# Mutating a minibinder against an Actinoallomurus DUF3558 protein

The target was a DUF3558 domain-containing protein from Actinoallomurus.

Target sequence: MNTRSQARFKHAPAGCWLLSQAQVQVYVPGAGSESSLEGAACTWEKATGDDGAGRVHVYVETFDRSTVKDAKDQYEIRRRQADEPGTTIIPLSIGDESFMACSASKGSAGSCESYTRLSNQVFRVEFESFEVRNVRDPASVVRTLTAQAAQHLSQAGR

Starting binder sequence: MENLYRAFPGERGRKLHRYFAKAMGLDEETEKELFEYFLEFFRENPEKYDEALDRKLKEAARAFFEEKFGDFGDRIRREFLKYVFRLL

In silico complex, binder last:
Amino acid sequence: MNTRSQARFKHAPAGCWLLSQAQVQVYVPGAGSESSLEGAACTWEKATGDDGAGRVHVYVETFDRSTVKDAKDQYEIRRRQADEPGTTIIPLSIGDESFMACSASKGSAGSCESYTRLSNQVFRVEFESFEVRNVRDPASVVRTLTAQAAQHLSQAGR
Amino acid sequence: MENLYRAFPGERGRKLHRYFAKAMGLDEETEKELFEYFLEFFRENPEKYDEALDRKLKEAARAFFEEKFGDFGDRIRREFLKYVFRLL
């Protein structure tokens, strides 16, 4: 029997809790947090560029599960969902298992999102910029924010 | 969740669909058409979610969203499925 299969968390924290304002501020300066999905998700978004036509956002979403099996199932669904043409999948060494999916679209510097499982919890981190010239690499941003969110989640499960 | 046949038309499924439609800027007629199409799909496929149902759902979604939205449909389709999969 694998004791690491036992559920570590009673509930997921709120999405806005997984990343601090200071951590997100680095990438989306001046944006306040906006909670959605009854607390499971959080968005920080700001218009950018001279005319305000660009946008930059960070999005976090939690998937509260009561068992490790249910969290693994959700993670695998998301991993399978990410396997789309035009998407690059990068495994991450964060949590119990993690991947990042990056794609580009016309008129965008690109977007990346990650999914990470830690015991019986899954969370998603997304960074997207619609600005023509984004000086930040979306993959680097998502990797950093994902690690920070995983650290916070790990501490919540005491 | 036992299966999407029960979850999608349930209280939580309807609420998530409203969130999705609002996020995508869908008008009321389109939101309803989309909901009714997949309600029928899940009625015809009432089993627990597995690889076969995943494949059928993705095929149906690709066809519907491509016909309804053309080139923009690919993004809307992916977002729709992310909201549906939250029910699992």

All structures and binding effects described here were computed, not measured.

## Trial 1: R86V

Binder R86, in helix 5, formed a salt bridge with target E61, lay against L37 and F63, and made backbone hydrogen bonds with T62 and R65. With valine in its place, the binder's predicted hold loosened greatly. No reliable bound arrangement emerged, probably because a short, uncharged side chain could not maintain that network. The starting design remained the baseline.

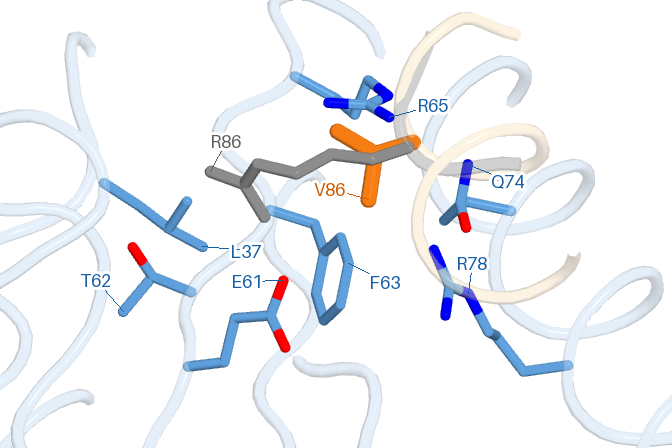
R86V laid onto the baseline pose, with the old side chain gray, the new one orange and target residues, including E61 and F63, blue. The close-ups each come from a single predicted structure, whose polar contacts are dashed; a bond that most other predictions lack is treated as absent in the text.

## Trial 2: R77K/R78Q/L88F

In binder helix 5, R77 paired with target E84 and R78 leaned against it, while the binder's terminal L88 touched target I77. For predicted binding, the combination was severely detrimental. The binder could not be placed confidently, and no single mutation could be blamed.

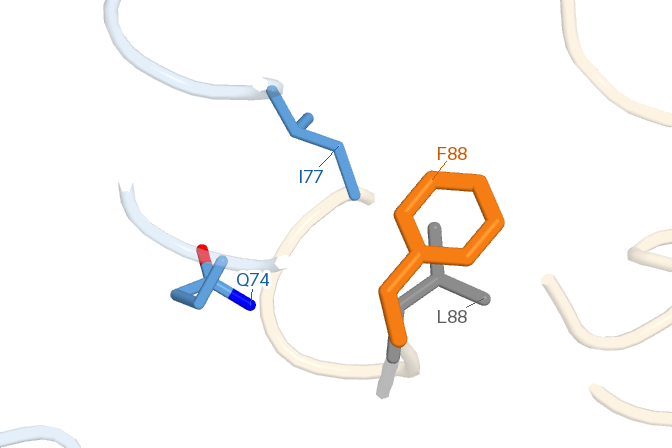
L88F beside target Q74 and I77.

## Trial 3: L81N

Binder L81, in helix 5, rested against target Q81. With L81N, predicted binding weakened. Asparagine only grazed that glutamine, binder D54 lost its salt bridge to target R80, and binder F85 and R86 lost backbone hydrogen bonds. The polar side chain probably packed less well than leucine.

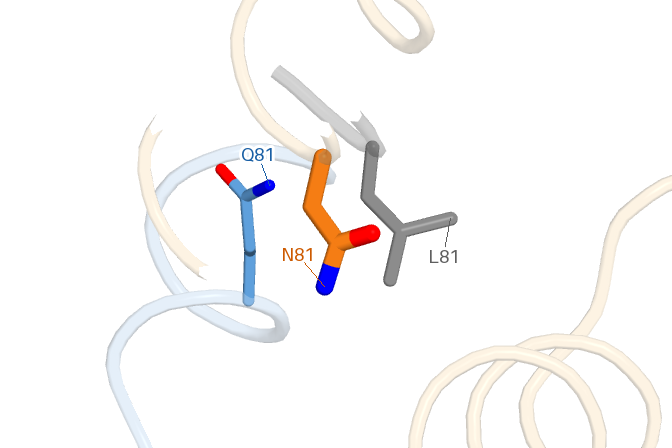
L81N beside target Q81.

## Trial 4: R77K/L81V/K82E

Along binder helix 5, R77 paired with target E84 and L81 touched target Q81. Binder K82 bridged to target E113, near target R124, and made a backbone hydrogen bond with target R78. The computed result was far weaker binding, with no dependable pose. Charge reversal beside E113 was a plausible cause, though it was not tested alone.

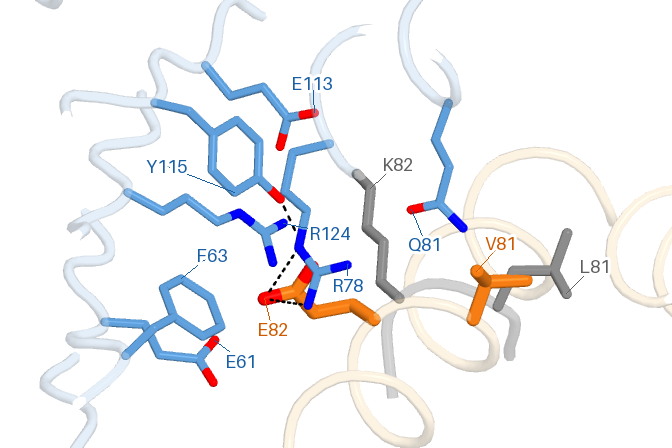
K82E and L81V with target residues including Q81, E113 and R124.

## Trial 5: E79D/Y83W

Binder E79 and Y83, both in helix 5, only brushed target R124 and L37, respectively. As a result of E79D/Y83W, predicted affinity was lost. Tryptophan settled against L37, aspartate found no lasting partner, and binder D54 traded its salt bridge with target R80 for simple packing. Added hydrophobic contact was apparently not enough to carry the pair.

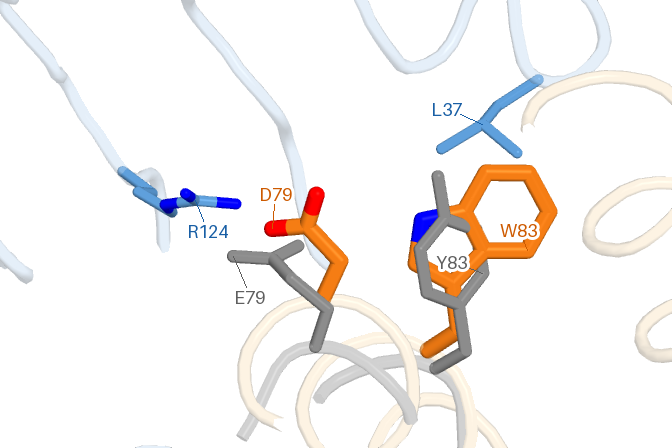
Y83W and E79D with target L37 and R124.

## Trial 6: Y19F/R86S

Binder Y19, in helix 2, touched target L37, while binder R86 held its network around target E61. With both mutations present, the modelled grip loosened sharply, and no trustworthy pose remained. Serine lacks arginine's reach and charge, which could explain the loss, although a cost from removing the tyrosine hydroxyl could not be excluded.

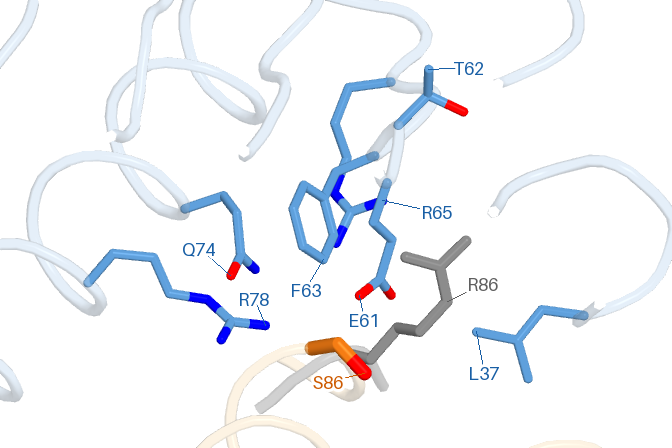
R86S with target residues including L37, E61 and F63.

## Trial 7: E79Q

Binder E79 lay at the edge of the interface, just reaching target R124. As far as predicted binding went, E79Q was neutral, and it was not kept. Glutamine skimmed target R124 and E126, and binder R78 gained a salt bridge to target E84. The same salt bridge and backbone bonds disappeared as with L81N, suggesting that their loss alone did not explain that earlier decline.

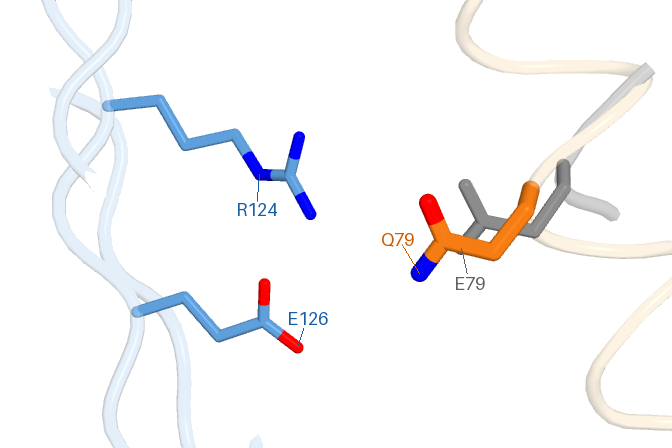
E79Q beside target R124 and E126.

## Trial 8: E2K/R12N/R78K

Binder E2, in a loop, and R12, in helix 2, had no stable target partners, while binder R78 leaned on target E84. With E2K/R12N/R78K, predicted binding improved, and this design became the baseline. Binder K78 still touched E84, the other two positions stayed unengaged, and binder Y49 and D54 lost their respective packing and salt bridge. The contacts did not explain the gain.

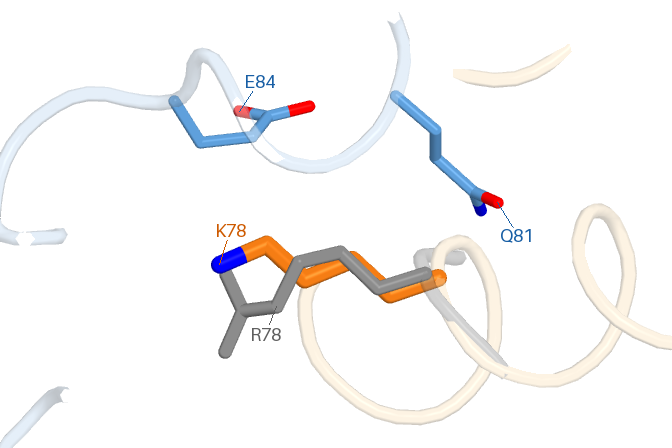
Binder R78K beside target Q81 and E84.

## Trial 9: F85N

Binder F85, in helix 5, lay across target I77 and Q81 and made a backbone hydrogen bond with target Q74. Computed binding for F85N was much weaker. Asparagine still touched I77 and hydrogen-bonded to Q81, but the Q74 bond vanished, as did backbone bonds involving binder Y19 and R86. A small amide probably could not replace the ring's broad nonpolar surface.

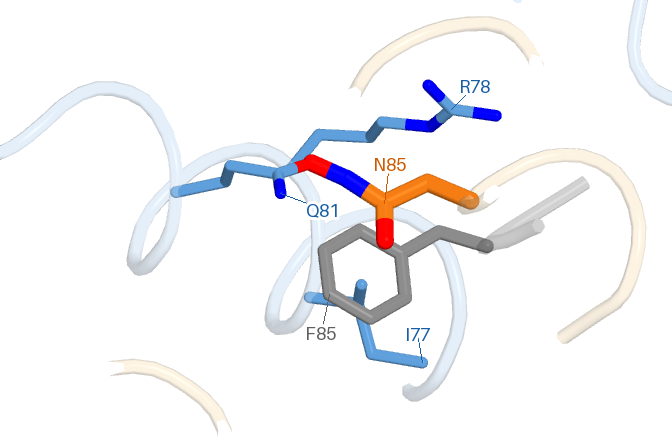
F85N with target I77, R78 and Q81.

## Trial 10: E51L/E66K

Neither E51 nor E66, both in binder helix 4, had a persistent target contact. Through E51L/E66K, predicted affinity was gained, and both mutations joined the baseline. Binder L51 now lay against target R80, binder K66 remained free, and binder Y19 gained a hydrogen bond to the backbone of target L37. Leucine may have suited the arginine's hydrocarbon stem, but neither mutation was tested separately.

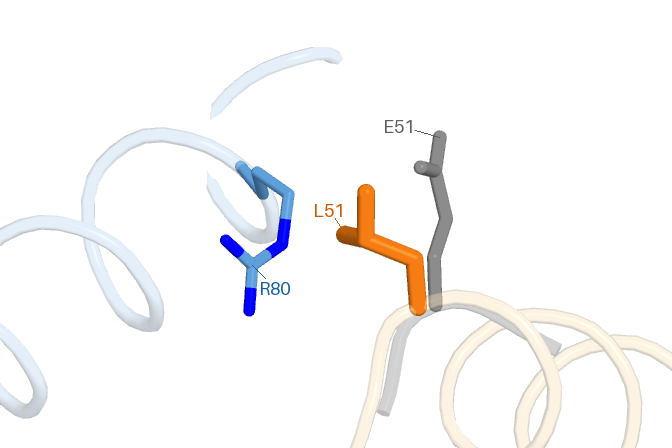
E51L beside target R80.

## Trial 11: F85L/R86Y

Binder F85 covered target I77 and Q81, and its neighbour R86 paired with target E61. Once both were replaced, the predicted hold became far looser, with no convincing bound arrangement. Shrinking one side chain and removing the other's charge probably disturbed adjacent anchors at once.

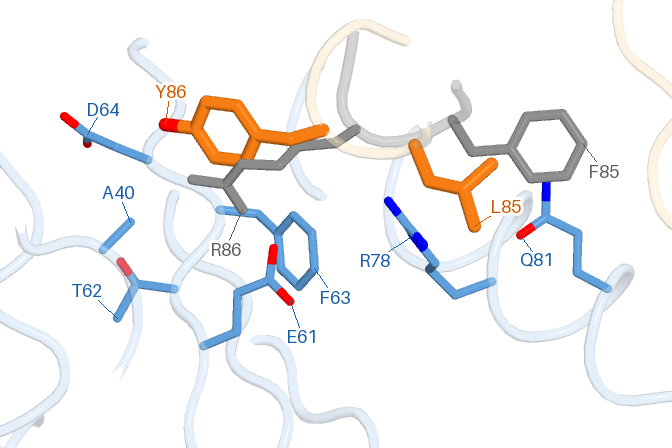
R86Y and F85L with target residues including E61, F63 and Q81.

## Trial 12: D54Q/K82R

Binder D54, in helix 4, now scarcely reached target R80, while binder K82 bridged to target E113. In terms of predicted binding, D54Q/K82R was detrimental. Glutamine made only glancing contacts. Arginine kept the backbone bond with target R78, but lost the E113 bridge and pressed against the positively charged target R124. Lysine's shape may therefore have mattered alongside its charge, though D54Q could have contributed.

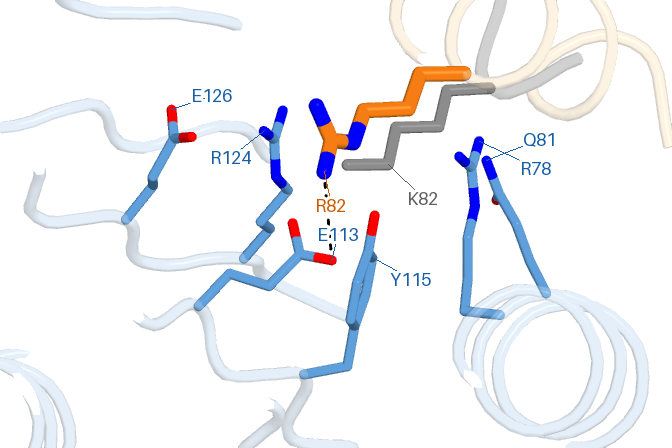
K82R with target residues including R78, E113 and R124.

## Trial 13: R75Y/R86H

Binder R75, in helix 5, lightly touched target E128, and binder R86 bridged to target E61. With R75Y/R86H, modelled binding weakened greatly and the binder shifted position. Tyrosine had no lasting contact. Histidine fitted against target L37 and F63 and hydrogen-bonded to E61, but this shorter, mostly neutral residue was probably a poor substitute for arginine.

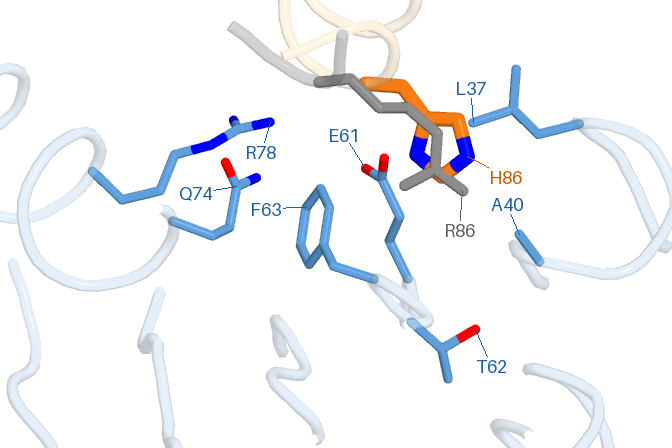
R86H with target residues including L37, E61 and F63.

## Trial 14: K15R/F85I/R86F

Binder K15, in helix 2, formed a salt bridge with target E38, while binder F85 and R86 engaged the patches around target I77 and E61. The calculation gave far weaker binding and no reliable placement. Losing R86 was a likely contributor, given the earlier trials, but the three effects could not be separated.

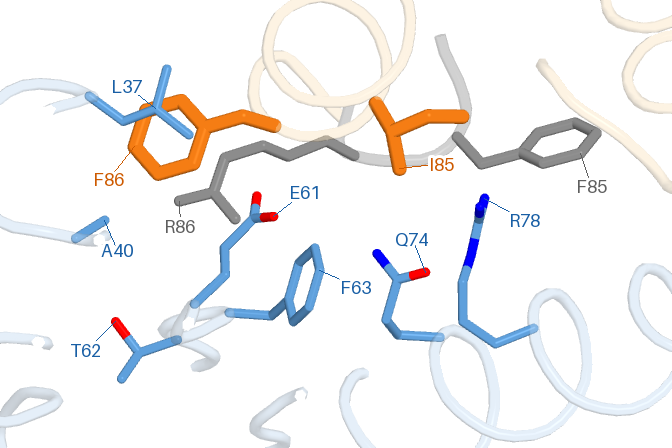
R86F and F85I with target residues including E61, F63 and Q74.

## Trial 15: R77Y/Y83P

Binder R77 paired with target E84, and binder Y83 grazed target L37. As a result of R77Y/Y83P, much of the predicted affinity was lost, and the pose became uncertain. Proline lacks the backbone NH that helices rely on and may have distorted helix 5, while tyrosine could not supply arginine's salt bridge.

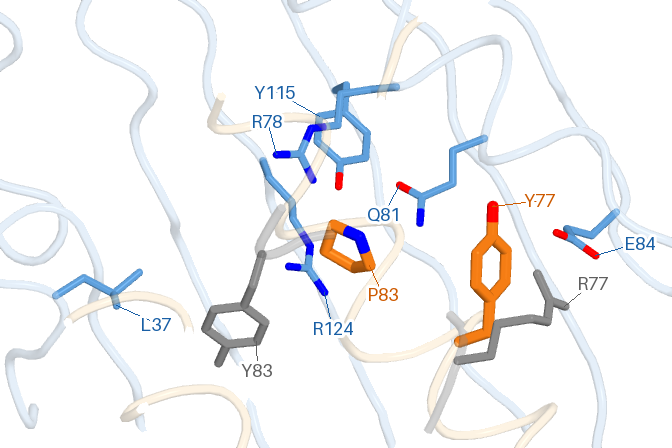
R77Y and Y83P laid onto the baseline pose, with target residues including L37 and E84.

## Trial 16: D54E

Binder D54 made only marginal contact with target R80. Provided D54E was present, the predicted hold tightened, and the mutation entered the baseline. Glutamate formed a salt bridge with R80, although binder R62 lost one with target E84. The extra methylene probably brought the same negative charge within easier reach of its partner.

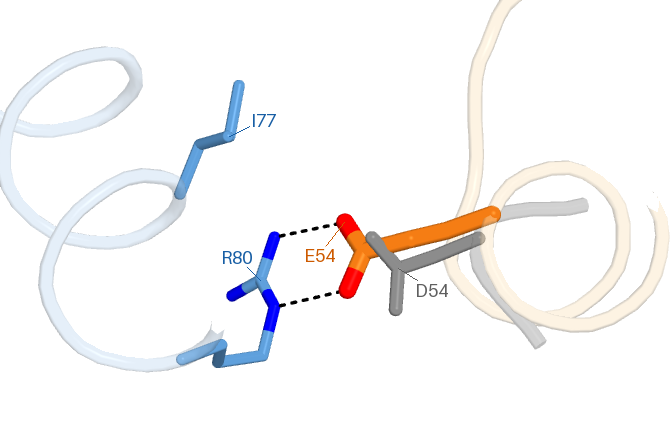
D54E beside target I77 and R80.

## Trial 17: R86M

Binder R86 still combined packing against target L37 and F63 with polar bonds to target E61, T62 and R65. For predicted binding, R86M was strongly detrimental. Methionine preserved the packing and the backbone bond with R65, but lost the E61 salt bridge and the T62 hydrogen bond. This suggested that filling the space was insufficient without arginine's charged, hydrogen-bonding tip.

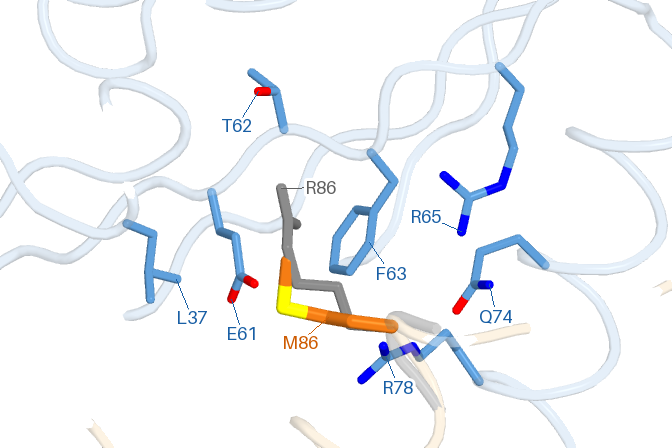
R86M with target residues including E61, T62 and F63.

## The final design and what the target favors

The best design came from trial 16 and carried E2K/R12N/E51L/D54E/E66K/R78K. It was predicted to bind far better than the start, with a confidently modelled interface.

Final binder sequence: MKNLYRAFPGENGRKLHRYFAKAMGLDEETEKELFEYFLEFFRENPEKYDLALERKLKEAARAFFKEKFGDFGDRIRKEFLKYVFRLL

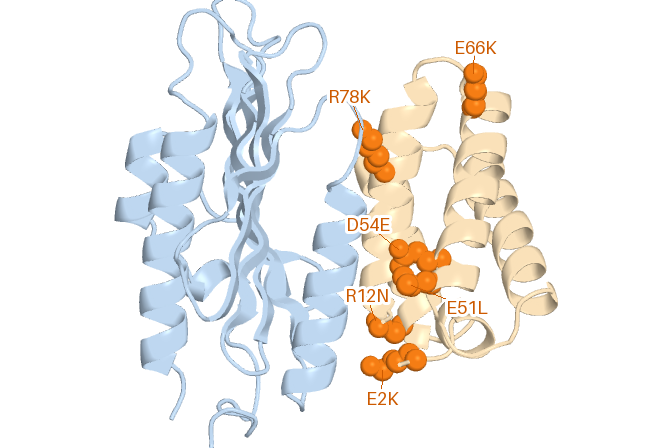
The final complex, with the target pale blue, the binder pale orange and side chains that differ from the start as orange spheres.

The predictions favored preserving the anchors on binder helix 5: arginine at 86 for target E61 and T62, phenylalanine at 85 for target I77 and Q81, and probably lysine at 82 for target E113. Leucine was preferred to asparagine at binder position 81. Binder K15, R75 and R77 supplied positive partners for target E38, E128 and E84, and binder Y19 covered target L37, though none was tested alone.

The predicted gains arose away from those anchors. Target R80 was best served by glutamate at binder position 54, possibly helped by leucine at 51. The predictions argued against uncharged replacements for binder R86 and a small polar residue at 85. Less directly, since these came with other mutations, they also disfavored glutamate or arginine at 82 and proline within helix 5.